The target is a polyketide cyclase from Micrococcales.

Target sequence: MNAENTDSTINTDRTAADSNSAQAEEPGFTIVREFAAPRARVWEAWTNPDVMARWFHPETLVTPRESVSVDLRVGGEYTYTMRIPDTGQEFPTAGKYLHIDEPARLDFTWGSPGDVDNAPRMSVALEEIDADHTRMTFTLIGLPNDSDSDASAYDGWSSAFNELDTELSA

Starting minibinder: MKLTKEIREIAKVLYFAFPSKSERKAISEFIKEIVKDKKKYTFEELLEKFLEFSKNYPDLQAKAEALYKYIKKKKQ

Predicted starting complex, target first:
């Protein structure tokens, strides 16, 4: 799938010069995707370690199932570790759950072990279009960046959602 | 300003592989340098540039070297 064929969803109308946006969001972006899957299946892909291990990484790296741990409760943490298939180098990731409204809304941080509270925040909102189709609204806020870095992270997550689409279509 | 495909590809790998606050700050600085340079780079050139960049960041260096070797080998 080609992420360049989707409309740009990086919202540039929230400039720093807009004073009426005193509550303007931190730097970030939103991706809206539709999946041919029931909402419960999409929720499972974000919360079931077995499914997360299969899709929740760039395609160039692997995430062994044994590295994925999820404590799905507010204040609970999740961890996963991408690895180079050779021995040696690990790339551990961890976050904390901030809001859980199964199966409709999940807010959590995306950081590293020992530093989950000051990490960027993700929000996943799931709307049922019909019994077999779900609209997902994904927001990532708080990368330490300007708009160029947000665009790069947007493309990274868009690519990850292509993997999720493949997972859900199996 | 629109990013090249190669910059988008390396940023994807780097933001996922380097998730700490300090790592992501360094990744963002790296991307700013590459975008400001206005050159078209191949993905391999960007990996080499990131490896060189990481030499100023001891916390990144071991991971950057391992990633460079793996991705370069895999792309052959």
């Amino acid at each position: 799938m080609n992420a360049e064929n989707t409309d740009s969803t990086i919202n540039t109308d929230r400039t720093a010069a807009d004073s009426n946006s005193a509550q303007a969001e931190e730097p970030g972006f939103t991706i809206v995707r539709e999946f041919a899957a029931p909402r419960a299946r999409v929720w499972e892909a974000w919360t079931n370690p077995d499914v997360m291990a299969r899709w929740f990484h760039p395609e160039t790296l692997v995430t062994p199932r044994e590295s994925v741990s999820v404590d799905l409760r507010v204040g609970g943490e999740y961890t996963y570790t991408m690895r180079i298939p050779d021995t040696g180098q690990e790339f551990p990731t961890a976050g904390k759950y901030l809001h859980i409204d199964e199966p409709a809304r999940l807010d959590f941080t995306w950081g590293s072990p020992g530093d989950v509270d000051n990490a960027p925040r993700m929000s996943v909102a799931l709307e049922e279009i019909d019994a077999d189709h779900t609209r997902m609204t994904f927001t990532l806020i708080g990368l330490p960046n300007d708009s160029d870095s947000d665009a790069s992270a947007y493309d990274g997550w868009s690519s990850a959602f292509n993997e999720l689409d493949t997972e859900l279509s199996a | 300003m629109k990013l090249t495909k190669e910059i988008r590809e390396i940023a994807k790998v780097l933001y996922f592989a380097f998730p700490s606050k300090s790592e992501r700050k360094a990744i963002s600085e790296f991307i700013k340098e590459i975008v400001k340079d206005k050159k078209k780079y191949t993905f391999e050139e960007l990996l080499e540039k990131f490896l060189e960049f990481s030499k100023n960041y001891p916390d990144l260096q071991a991971k950057a070297e391992a990633l460079y070797k793996y991705i370069k080998k895999k792309k052959q």

All structures and binding outcomes here come from prediction, and none has been measured.

For the binder carrying R24Q and K74R, predicted affinity declines sharply. R24, in the binder's second helix, hydrogen-bonds to the backbone of target W110 and lies against W110 and P144. The shorter glutamine contacts only target L143. Position 74 is marginal either way, so the lost arginine contacts are the likelier cause.

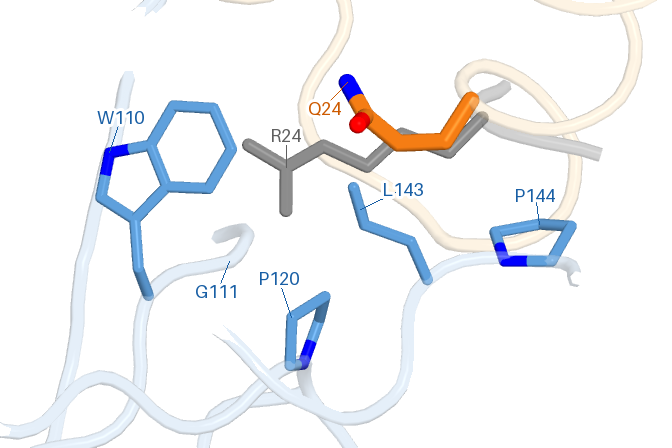
R24Q beside target W110, L143 and P144, with the old side chain gray, the new one orange and target residues blue. Each close-up shows one of several predicted models, with close polar atoms joined by dashes; some don't hold up in repeat predictions, and the text doesn't count them.

The design with K12N and Y70L has lower predicted affinity than the starting binder. In the first helix, N12 trades lysine's hydrogen bond with target S159 for one to the G156 backbone. In the fourth, Y70 spans target L61, I84 and P85, while leucine reaches only I84, perhaps leaving this nonpolar patch underfilled.

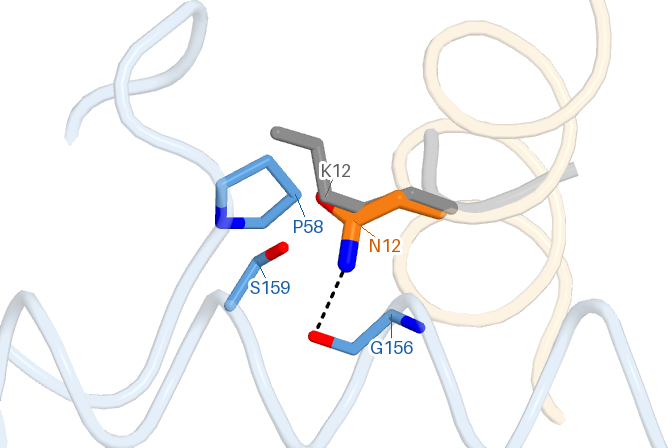
K12N with target P58, G156 and S159.

Grafting F16M and A17V onto the starting binder improves its predicted grip, and both are carried forward. Flexible M16 keeps the phenylalanine's contacts with target H57, P58, W110 and W157. V17 offers target F91 more nonpolar surface than alanine, and binder F18 now meets that ring too. A snugger hydrophobic fit is plausible, though neither mutation is tested alone.

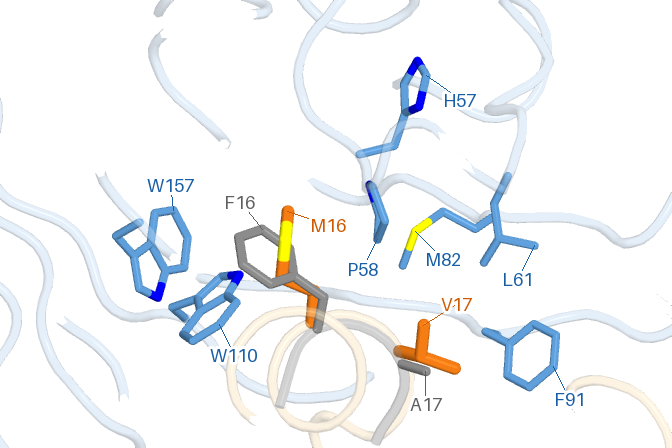
F16M and A17V among target H57, P58, F91, W110 and W157.

Adding S20A and R24K to the best design so far should make binding much weaker. Loop position 20 only grazes target S112 in either form. K24 keeps the positive charge and touches target W110, P120 and L143, but loses the backbone hydrogen bond, suggesting that charge alone cannot replace arginine's guanidinium group.

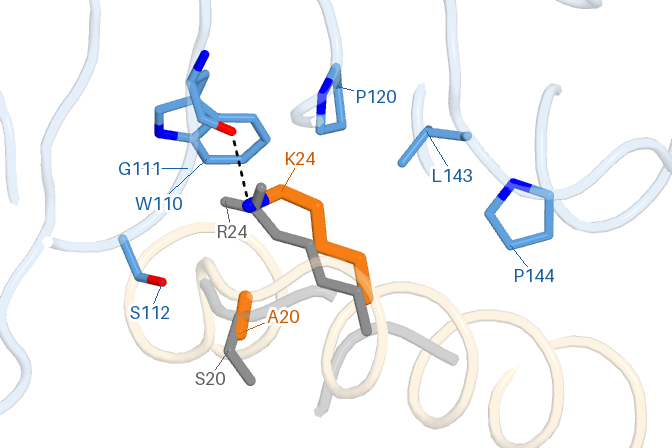
R24K and S20A near target W110, S112, P120, L143 and P144.

Following I31S and Y70I, the modelled complex is far less stable, with no reliable binding position. Isoleucine may cover target L61, I84 and P85 less well than tyrosine. Binder I31 has no consistent target contact here, so a serine there might instead unsettle the binder's own fold.

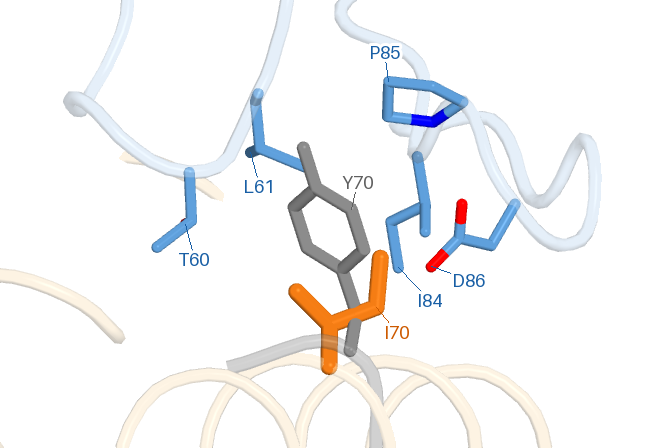
Y70I with target L61, I84 and P85.

R24L and I71M are predicted to weaken the interface. Leucine finds nonpolar contacts with target W110, P120 and L143, but its side chain cannot hydrogen-bond to the W110 backbone. Position 71 gives up only a faint touch on target T60, so suspicion again falls on losing arginine.

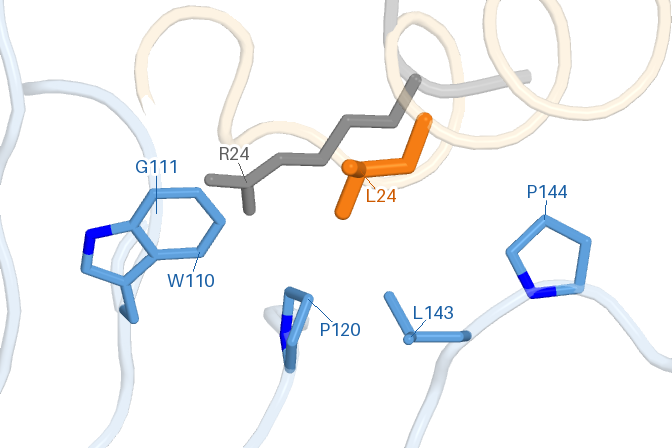
R24L with target W110, P120, L143 and P144.

For the P19S and K74L design, computed affinity holds about steady, and neither mutation is kept. In the loop after the first helix, S19 retains proline's contacts with target T93 and S112 and adds hydrogen bonds to the P92 and G111 backbones. L74 settles against target T60. Losses elsewhere, including binder M16's contact with target H57, may offset these gains.

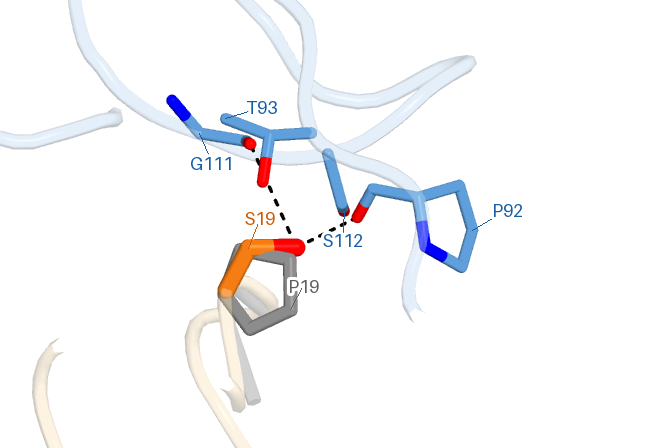
P19S with target P92, T93, G111 and S112.

With K12G and R24S, predicted affinity is far lower than for the best design so far. Glycine gives up lysine's hydrogen bond to target S159 and its contact with W157. S24 touches only target P144, leaving W110 behind. The result fits the earlier arginine replacements, though this design cannot separate the two losses.

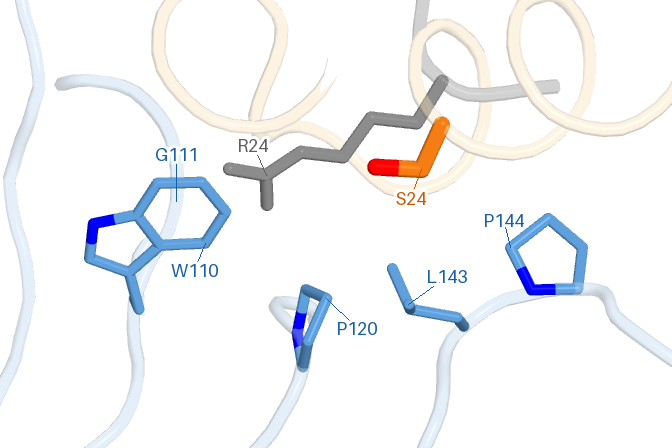
R24S with target W110, G111 and P144.

Introducing E9L, F18Y and K32F greatly loosens the predicted grip, leaving the binder's placement uncertain. Leucine cannot make E9's hydrogen bond to target S159, and phenylalanine cannot make K32's salt bridge to target D146. Y18 adds a hydroxyl to a ring that rests on target F91. Any of these could contribute.

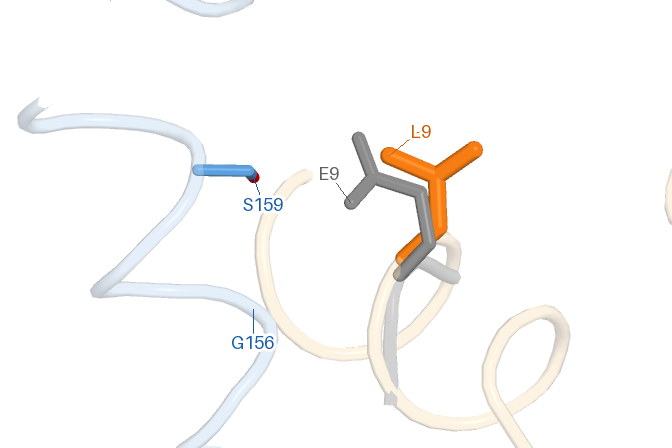
E9L laid onto the earlier design's pose, near target G156 and S159.

R8Q, K12T and P19E together should make binding much weaker. Q8 replaces a salt bridge to target D155 with a hydrogen bond to the S152 backbone. T12 loses the bond to target S159, and E19 contacts target P92 instead of T93. All three make the binder more negative, which may suit this acidic target poorly.

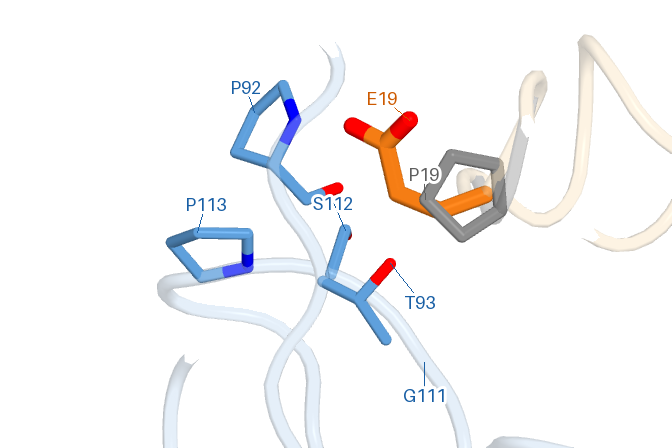
P19E with target P92, T93, G111 and S112.

After A66G, L67M and K74Q, the predicted complex is much less stable and has no dependable pose. All three lie in the fourth helix, where A66 meets target Q89, L67 meets L61 and K74 skims T60. Glycine removes a methyl group and tends to destabilize helices, which is one possible explanation.

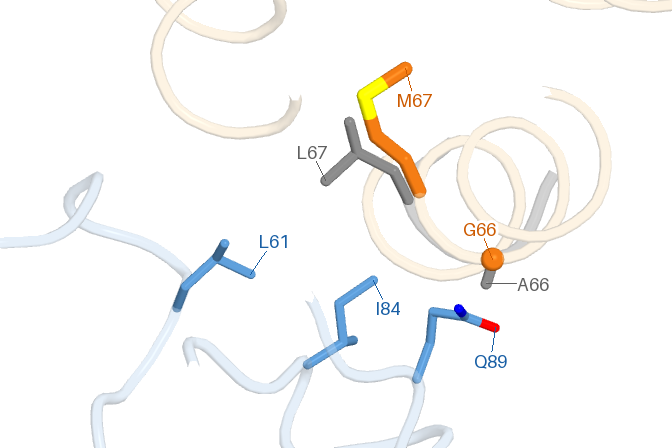
A66G and L67M with target L61, I84 and Q89.

K36E, Y70K and K74L are computed to weaken the interface severely, and the binder no longer docks convincingly. Binder K36 has no regular target contact, and K74L appeared in a design that held steady. That points toward Y70K, which swaps an aromatic ring for a charged chain beside target L61, I84 and P85.

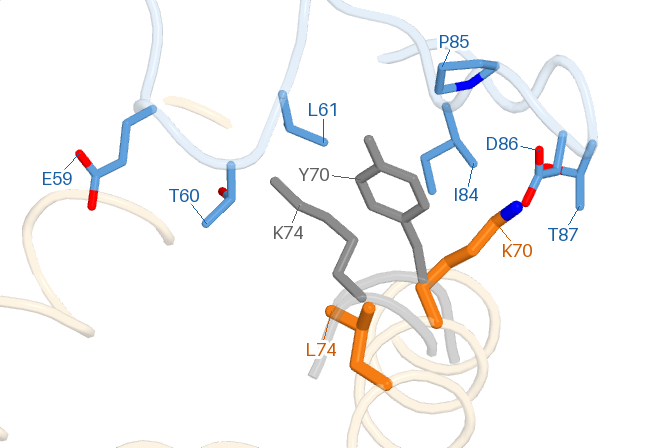
Y70K and K74L laid onto the earlier design's pose, near target T60, L61, I84 and P85.

For the S20T and A66R design, predicted affinity falls steeply, with no trustworthy bound structure. Arginine may be too bulky where alanine sits against target Q89. Threonine could also alter the binder's loop, although S20 only brushes target S112.

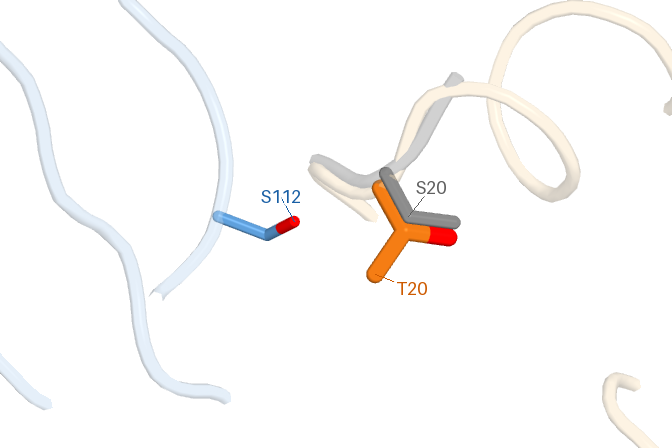
S20T laid onto the earlier design's pose, beside target S112.

The V17D and S28Y design has far lower expected affinity than the best design so far, and its pose is unresolved. Aspartate puts a charge where valine meets target F91. Tyrosine may crowd the spot where the small S28 hydrogen-bonds to the backbone of target P144.

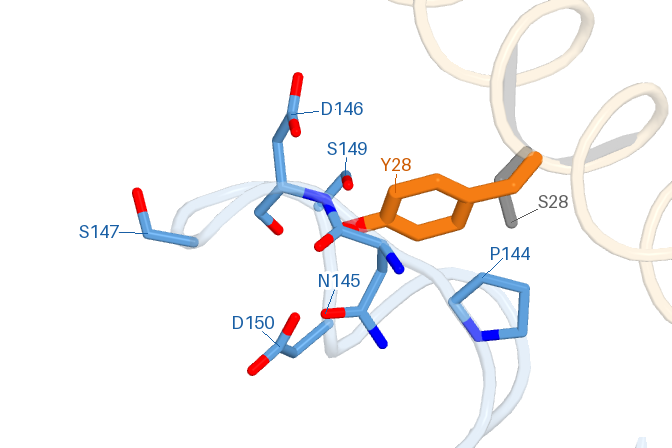
S28Y laid onto the earlier design's pose, beside the target stretch from P144 to D150.

Grafting K12G, P19S and S28A onto the best design so far improves its predicted grip, and all three are carried forward. S19 again hydrogen-bonds to the backbones of target P92 and G111. A28, which suits a helix, stays against target P144 without serine's hydrogen bond. G12 only skims target A153 and G156, and the bonds from binder positions 9 and 12 to target S159 vanish, so they appear dispensable. P19S brought no net gain alongside K74L, so it cannot take sole credit. The result also suggests that R24S drove the earlier drop with K12G.

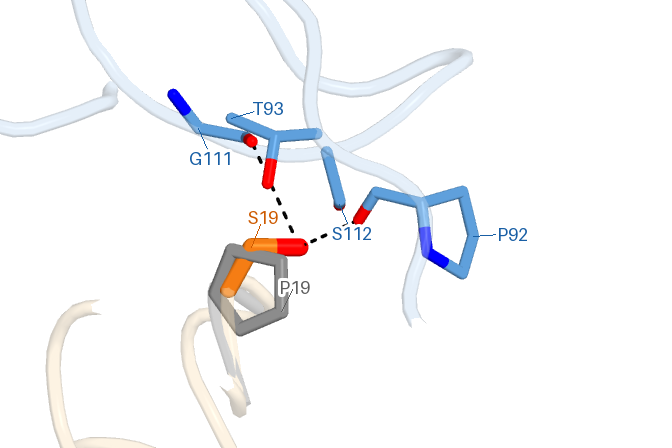
P19S with target P92, T93, G111 and S112.

Adding A11M, I71S and K74Y should make binding weaker. M11 grazes target S152 as alanine did, position 71 has no lasting target contact, and Y74 takes over lysine's place against target T60. The contacts do not explain the decline.

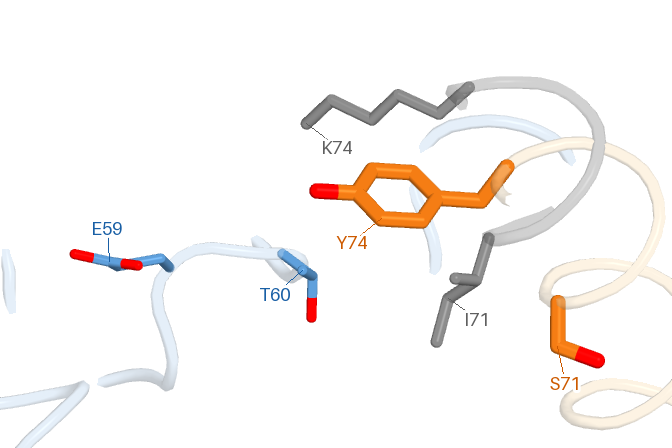
K74Y and I71S near target E59 and T60.

Following M1G and K25E, the modelled complex is more stable, and both mutations are kept. The binder's first residue stays clear of the target, and position 25 only brushes target P144 before and after, so the contacts offer no clear reason.

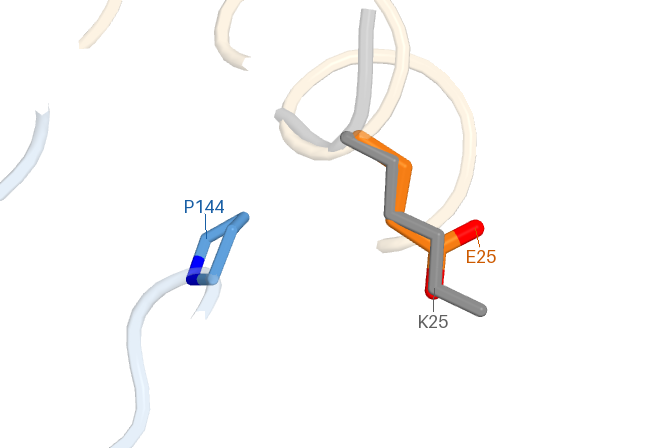
K25E beside target P144.

The best design overall carries M1G, K12G, F16M, A17V, P19S, K25E and S28A. It has a confidently modelled interface and is predicted to bind far better than the starting binder.

Final sequence: GKLTKEIREIAGVLYMVFSSKSEREAIAEFIKEIVKDKKKYTFEELLEKFLEFSKNYPDLQAKAEALYKYIKKKKQ

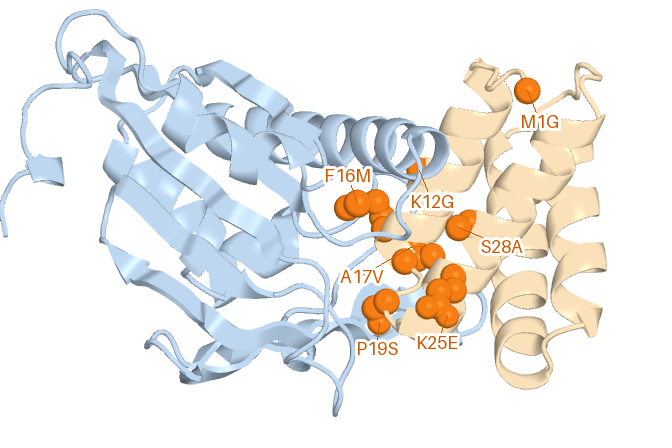
The whole final complex, with the target pale blue, the binder pale orange and side chains that differ from the start as orange spheres.

Against this target, the predictions favor arginine at binder position 24, bonded to the backbone of target W110, and tyrosine at 70, covering target L61, I84 and P85. Every design replacing either fares worse, though always with other mutations present. They also favor a nonpolar center: binder M16 against target P58, W110 and W157, and binder V17, F18 and L67 around target F91.

Polar contacts surround that center in the best design. Binder S19 bonds to the target's P92 and G111 backbones, Y15 to target S149, and R8 and K73 form salt bridges with target D155 and D86. Alanine fits at binder positions 28 and 66, facing target P144 and Q89, while position 12 can do without a side chain. The predictions argue against charge at 17 or 70, bulk at 28 or 66, glycine at 66, and trading away the arginine at 24, even for lysine.